# Nanobody design against a bacterial ParB/Sulfiredoxin domain-containing protein

Target sequence: MKPPLRRIHSDQTLEAGSNGVALEYWRKQPTDDIVNSLQPGQPEPLTVTSDGRILNGNTRIKVLEERGFDVNSLPREVLP

Starting nanobody sequence: EVQLVESGGGLVQAGGSLRLSCVASGITISTTWMAWYRQPPGNERDWVATIHLKRIYYADSVKGRFTVSRDNAKNTLYLQMNSLEPEDTATYYCWDDSFDIWGQGTLVTVSS

Predicted starting complex, target first:
Amino acid sequence: MKPPLRRIHSDQTLEAGSNGVALEYWRKQPTDDIVNSLQPGQPEPLTVTSDGRILNGNTRIKVLEERGFDVNSLPREVLP
Amino acid sequence: EVQLVESGGGLVQAGGSLRLSCVASGITISTTWMAWYRQPPGNERDWVATIHLKRIYYADSVKGRFTVSRDNAKNTLYLQMNSLEPEDTATYYCWDDSFDIWGQGTLVTVSS
Repeated sequence: MKPPLRRIHSDQTLEAGSNGVALEYWRKQPTDDIVNSLQPGQPEPLTVTSDGRILNGNTRIKVLEERGFDVNSLPREVLP
Repeated sequence: EVQLVESGGGLVQAGGSLRLSCVASGITISTTWMAWYRQPPGNERDWVATIHLKRIYYADSVKGRFTVSRDNAKNTLYLQMNSLEPEDTATYYCWDDSFDIWGQGTLVTVSS
């Protein structure tokens, strides 16, 4: 069983600055496109630590959670 | 290891121009969300510009004066700053969203 994903950025952090720009971009994308962008082998795959902390994908995961998607089912690249 | 190194800062007269560089290693900048921020003396860090793929976004205070570009072969992000004003004085930082890392910064001082 994989540990739950844990965003390293607060909601406030994700709503501001460059993160806020990225968040607005992903909120306009279809769910399938966001999910595909996170797959292993993609340029920016969902990347996590062994305990589930998100190293890459925080904004996209936030959008998928807003849409009710089961983010914990997504495949992950695990870094040491 | 992921590393960002800024350079190109210095002292410039108001109305002048500078080009900043951010050399990245350990990541491919052509596909990641990257940004320029600046921290004026004694103040919080302010967002300046963001680039992802072919999309570039600017803070209102720099639109028309600053231009972001990228050289994928050199894995380098640039910030061309024109029509500089004393209010642009700050330490400028390159930032990478994927690993949430910052460079060490490069100081830009704009004199009257």

## The site

The site on this bacterial ParB/Sulfiredoxin domain-containing protein combined helical residues (S18, N19, V21, A22, Y25, W26, T59) with loop residues (H9, G17, P43, E44, T47, L55, N56). Numbering is sequential along each chain and follows no antibody scheme. All structures here were predicted, and every effect on binding was judged from those models without measurement.

In the starting nanobody, W33 of CDR1 lay against target V21, A22 and Y25, and T31 met target P43. In CDR2, R55 touched target Y25, Y57 touched target V21, and T50 hydrogen-bonded to target S18. Framework Y37 bonded to the backbone of that serine, while W47 covered target G17, S18 and V21. From CDR3, W95 rested on target S18 and N19, and D100 hydrogen-bonded to target H9.

Each candidate was built on the incumbent, the best design up to that point, and compared with it. Edits always refer to binder residues.

## The loop edges and the helix face

F99T gave a predicted loss, and the starting design stayed. Binder F99 had only grazed target L55 and L79, yet with threonine the complex could not be modelled with confidence. A large hydrophobic ring may suit those leucines better than a small polar group, though such faint contacts explained little.

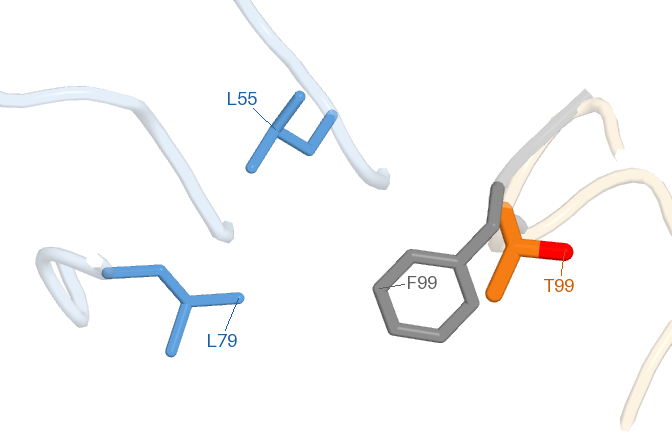
F99T near target L55 and L79, laid onto the earlier design's pose, with the old side chain gray, the new one orange and target residues blue. Each close-up shows one of several predicted models, with close polar atoms joined by dashes; a bond that most other predictions lack is treated as absent in the text.

H52F/R55D/Y57W produced a large predicted gain and became the incumbent. Binder H52 had skimmed target E44, whereas F52 lay against target Y25 and W26. W57 kept the tyrosine's contact with target V21 and also reached Y25. Binder D55 largely gave up the arginine's contact with that ring, and D100 lost its hydrogen bond to target H9. Broader aromatic cover of a hydrophobic helix face probably outweighed those costs, but no single edit could be credited.

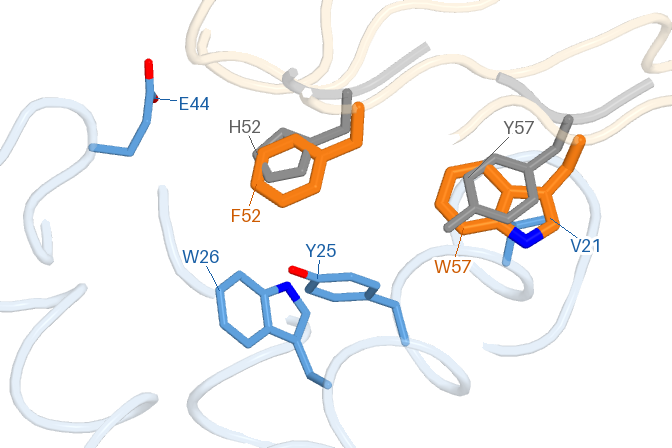
Y57W and H52F with target V21, Y25, W26 and E44.

F52G/L53Y/S98Y led to a large predicted loss. In the incumbent, F52 covered target Y25 and W26, L53 brushed Y25, and S98 hydrogen-bonded to target E44. The candidate had no reliable placement. Glycine left no side chain to cover the two rings, a plausible cause that could not be separated from the added tyrosines.

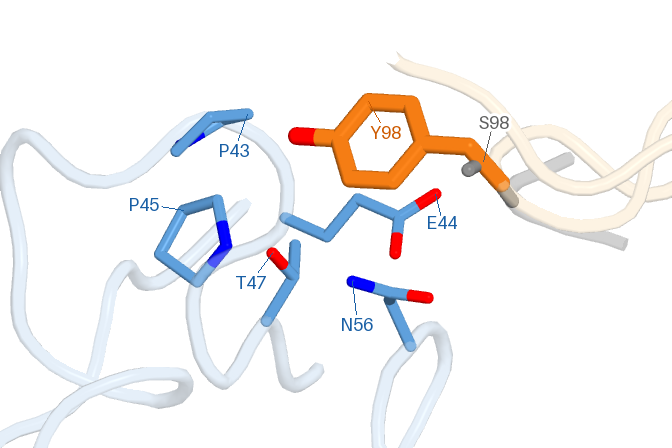
S98Y with target P43, E44, P45, T47 and N56.

With T31G/T32D/D55Y, the predicted loss was also large. Binder T31 and T32 had rested on target P43 and E44 respectively, while D55 was at the fringe of target Y25. The new arrangement was too uncertain to read. Glycine may have removed support for the proline, and an aspartate beside the target's glutamate would be expected to repel it.

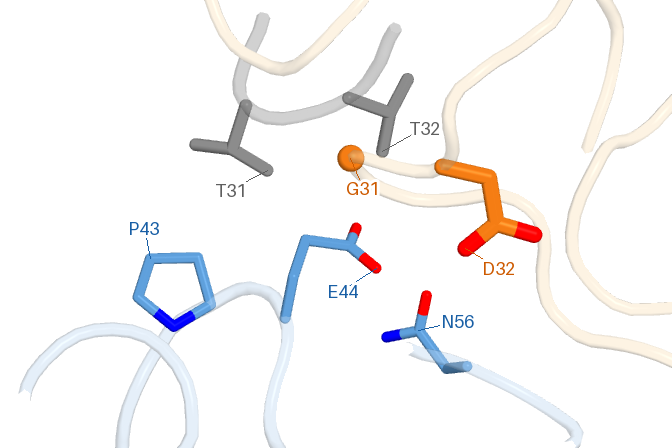
T31G and T32D with target P43, E44 and N56.

W57L/S98H/D100N came out as a large predicted loss. It replaced the indole spanning target V21 and Y25, the serine bonded to target E44, and an aspartate only loosely near target H9. No dependable pose emerged. Leucine is hydrophobic but lacks tryptophan's broad, flat surface, which may have contributed.

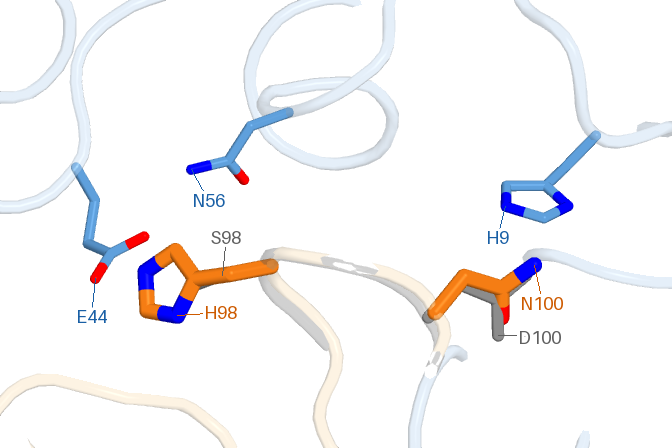
S98H and D100N laid onto the earlier design's pose, with target H9, E44 and N56.

A large predicted loss followed T31H/W33V/S98R. Binder W33 had reached across target V21, A22, Y25 and W26, with T31 at target P43 and S98 bonded to target E44. Valine was probably too short to fill the tryptophan's place. Arginine could in principle pair with the glutamate, but the model gave no trustworthy complex in which to check.

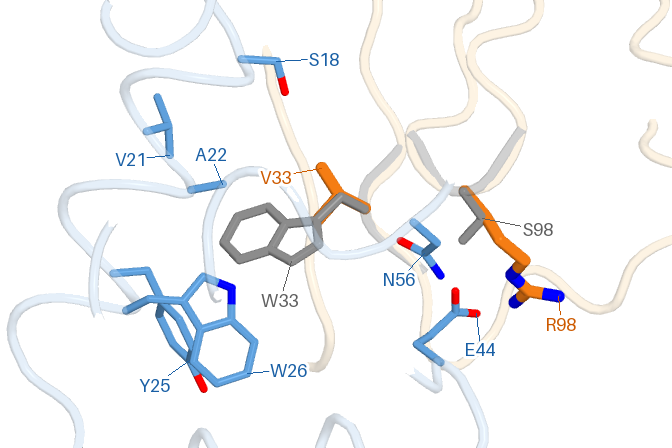
S98R and W33V laid onto the earlier design's pose, with target S18, V21, A22, Y25, W26, E44 and N56.

W33Y/T50R registered a large predicted loss, with the docking unresolved. Binder T50 had sat close against target S18 and V21, hydrogen-bonding to the serine, so a long, charged arginine may have lacked room. Tyrosine kept a ring at binder position 33 but brought a hydroxyl to a largely nonpolar surface. Either edit could have been responsible.

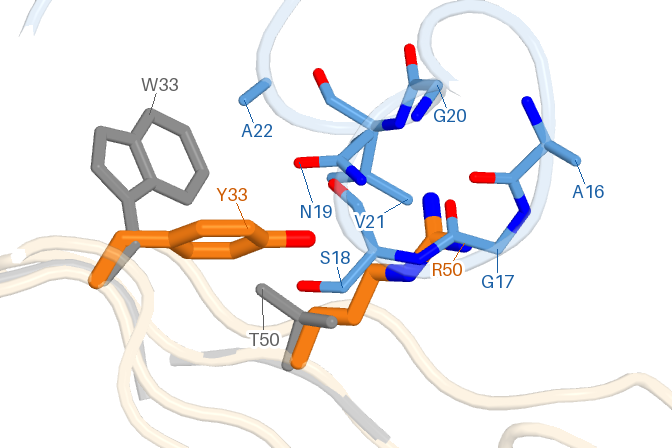
W33Y and T50R laid onto the earlier design's pose, with target A16 through A22.

## CDR3 and the polar side of the site

W95Q on its own was a predicted loss. The tryptophan had leaned on target S18, which the glutamine hardly reached. Binder W33 also lost contact with target V21, and T50 no longer nestled against target S18. Removing the bulky ring seemed to loosen the neighbouring fit without supplying anything in exchange.

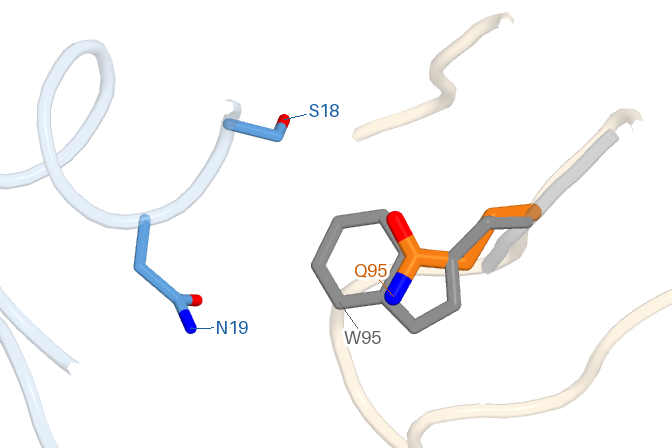
W95Q with target S18 and N19.

For F52I/D97G/S98R, the model predicted a large loss and found no convincing pose. The edits removed the ring against target Y25 and W26, an aspartate lightly touching target N19 and N56, and the serine bonded to target E44. Branched isoleucine may have fitted the aromatic patch poorly, and glycine may have made CDR3 more flexible.

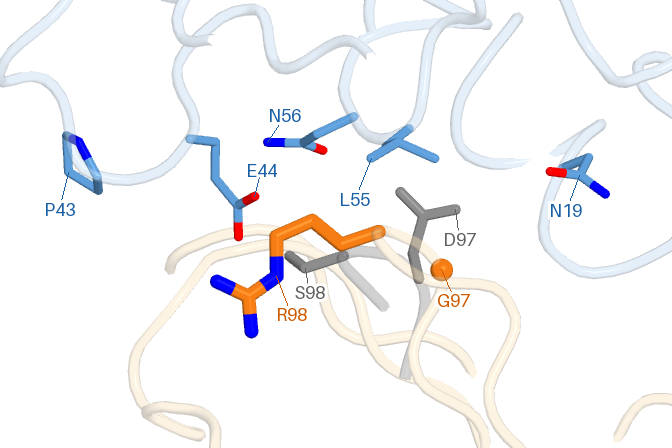
S98R and D97G with target N19, P43, E44, L55 and N56.

W95H/D97Q earned a predicted gain and took over as the incumbent. H95 made no lasting contact with the target, but Q97 went well beyond the aspartate's faint touches: it lay along target N19 and hydrogen-bonded to both N19 and the backbone of S18. Binder T32 also gained a hydrogen bond to target E44. Glutamine is longer than aspartate and can donate as well as accept hydrogen bonds, which plausibly made up for the missing tryptophan. Neither edit was tested alone.

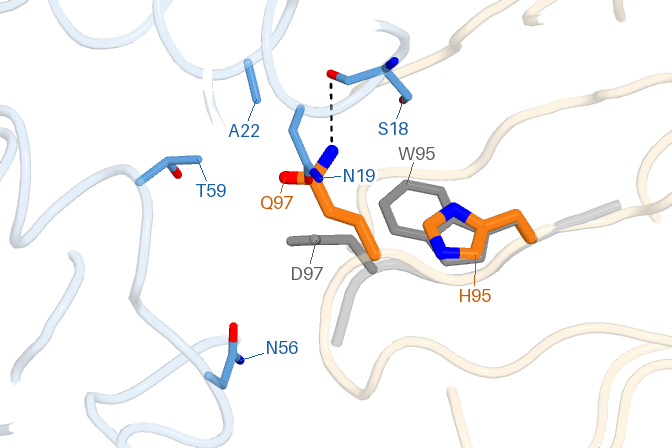
D97Q and W95H with target S18, N19, A22, N56 and T59.

S98N resulted in a predicted loss. Asparagine preserved the hydrogen bond to target E44 and added contact with target N56, as did binder F99. These contacts did not account for the outcome.

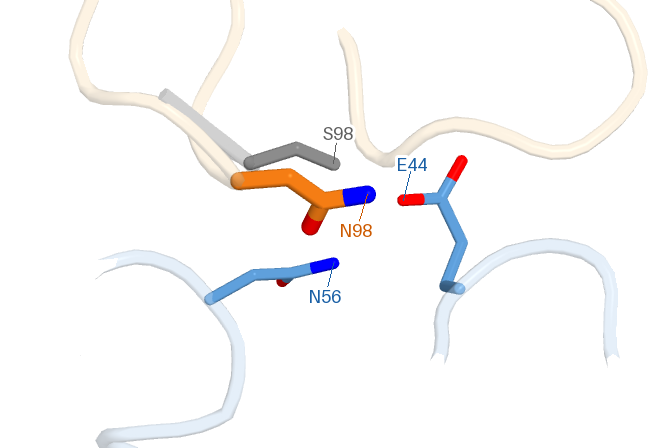
S98N with target E44 and N56.

S98Y/F99Y/D100E also scored as a predicted loss, despite new contacts. Y98 spread over target E44, P45 and N56 and hydrogen-bonded to target T47. E100 bonded to target H9, while Y99 traded a faint touch on target L55 for one on N56. Around target E44, however, the bonds from binder positions 98 and 32 disappeared, with T32 merely resting there. The backbone of binder W33 formed a new bond to the glutamate, but binder D96 came close to it too. That meeting of negative charges may have offset the additions.

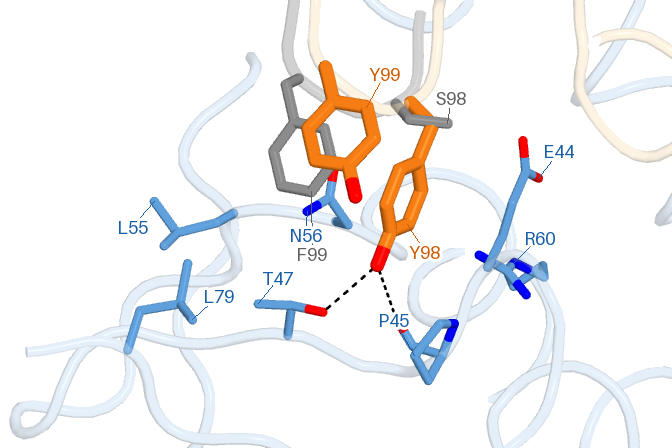
S98Y and F99Y with target E44, P45, T47, L55, N56, R60 and L79.

F52P/S98H brought a large predicted loss, and the nanobody could not be placed reliably. Proline removed the ring facing target Y25 and W26 and may have distorted the CDR2 backbone. Histidine replaced the small hydroxyl that had bonded to target E44, so both sides of the interface were altered at once.

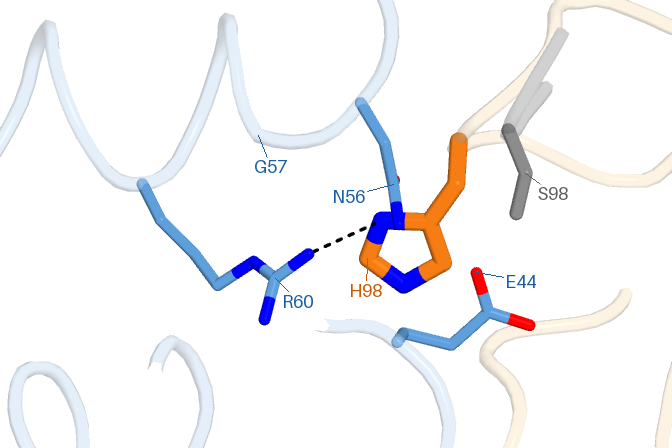
S98H with target E44, N56, G57 and R60.

## CDR1, CDR2 and the span from target Y25 to E44

T32S/W57I/F99Y amounted to a large predicted loss. S32 kept the hydrogen bond to target E44. I57 still met target V21 but no longer reached Y25, and Y99 had no persistent contact where phenylalanine had brushed target L55. Binder Q97 shifted its bond from the backbone of target S18 to the side chain. Reduced cover of target Y25 was a likely contributor, consistent with the earlier candidate containing W57L, although neither isolated the position.

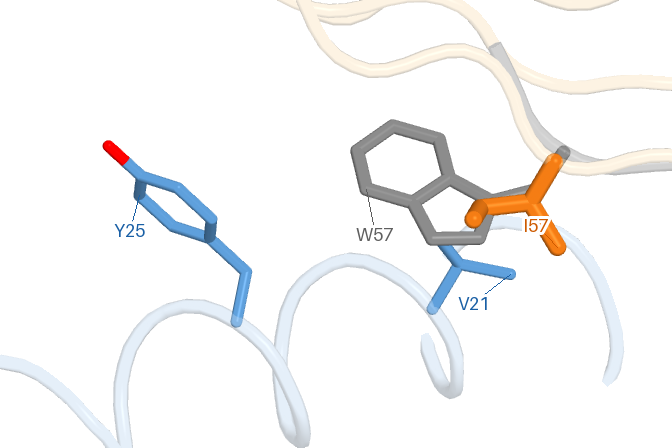
W57I with target V21 and Y25.

The single edit F52D caused a large predicted loss, leaving no credible pose. It put a short, charged side chain where phenylalanine had met target Y25 and W26. Burying a carboxylate is costly, but the candidates carrying glycine, isoleucine or proline there had also lost heavily. Together they suggested that the phenyl ring itself mattered.

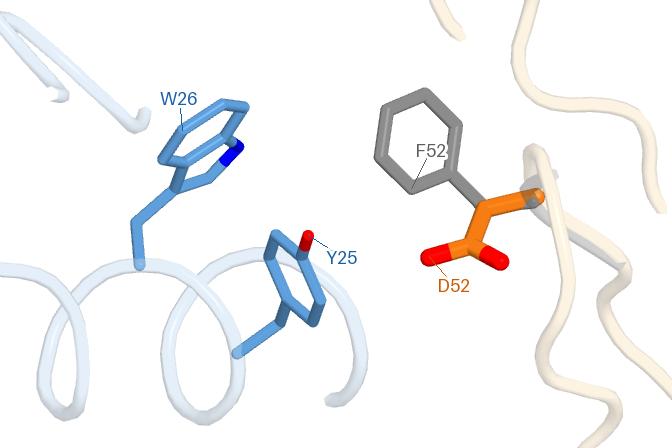
F52D laid onto the earlier design's pose, with target Y25 and W26.

T32N yielded a predicted loss. Threonine had hydrogen-bonded to target E44, while asparagine stayed only marginally in touch. Binder Q97 rearranged as well, exchanging its bond to the backbone of target S18 for bonds to the S18 side chain and the N19 backbone. The likeliest cost was that CDR1 lost its hydrogen bond to the glutamate.

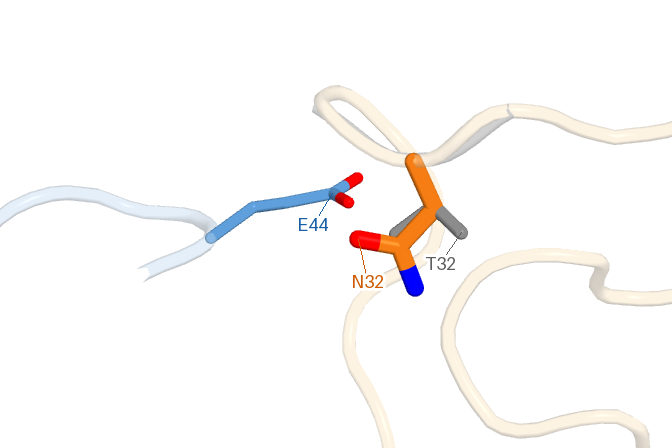
T32N with target E44.

W33F delivered a predicted gain and became the incumbent. The smaller ring kept target A22, Y25 and W26 while releasing V21. Binder T31 took over from T32 in bonding to target E44, and F99 settled against target L55 and N56, although Q97 lost its bond to the backbone of target S18. A compact, nonpolar ring may have let the neighbouring loops seat better. Valine and tyrosine, tried only alongside other edits, had lacked the ring and added a hydroxyl, respectively.

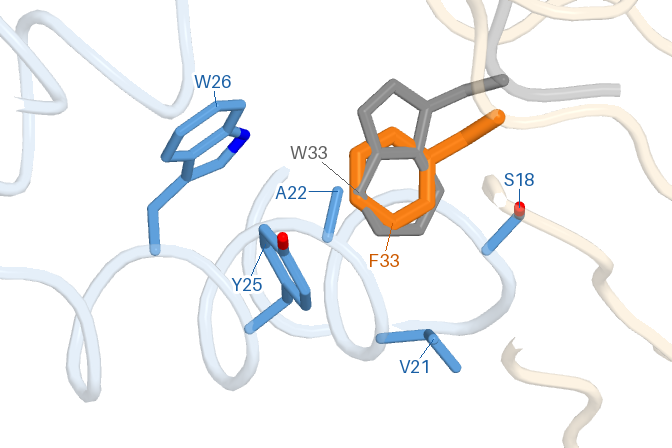
W33F with target S18, V21, A22, Y25 and W26.

T28V left predicted binding essentially unchanged, and the incumbent stayed. Threonine and valine are similar in size and shape, and each only skirted target E44, so the hydroxyl apparently contributed little.

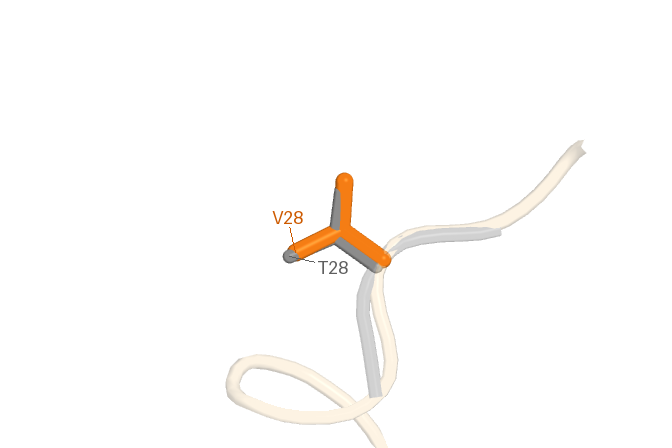
T28V, with no target residue close enough to be drawn.

## The whole interface

The best design carried W33F/H52F/R55D/Y57W/W95H/D97Q. It showed a large predicted gain over the start, and its interface was modelled with confidence.

Final nanobody sequence: EVQLVESGGGLVQAGGSLRLSCVASGITISTTFMAWYRQPPGNERDWVATIFLKDIWYADSVKGRFTVSRDNAKNTLYLQMNSLEPEDTATYYCHDQSFDIWGQGTLVTVSS

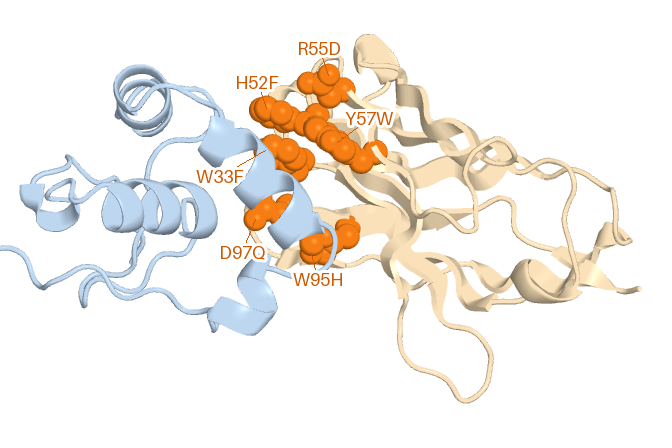
The final complex, with the target pale blue, the binder pale orange and the side chains that differ from the start as orange spheres.

## What the target wants from a binder

The predictions favored aromatic cover of the target's helix face. In the final model, binder F33 met target A22, Y25 and W26, F52 met Y25, and W57 spanned V21 and Y25. Phenylalanine was preferred to tryptophan at binder position 33 and to aspartate at 52. Every candidate that put a non-aromatic residue at 33, 52 or 57 suffered a large predicted loss, though most carried other edits too.

Around target S18 and N19, the models favored neutral hydrogen-bonding groups: binder Y37 to the S18 backbone, T50 to S18, and Q97, introduced together with H95, to N19. Framework W47 covered target G17, S18 and V21 alongside them. Target E44 was best served by small hydroxyl side chains, binder S98 and a CDR1 threonine, finally T31, which also touched target P43. At the edge, the predictions favored keeping binder F99 against target L55 and N56, with D100 resting by target H9.

The changes to avoid, on these predictions, were extra negative charge near target E44, larger residues at binder position 98 and, more tentatively, a long charged side chain at 50. Added contacts alone did not guarantee a predicted gain.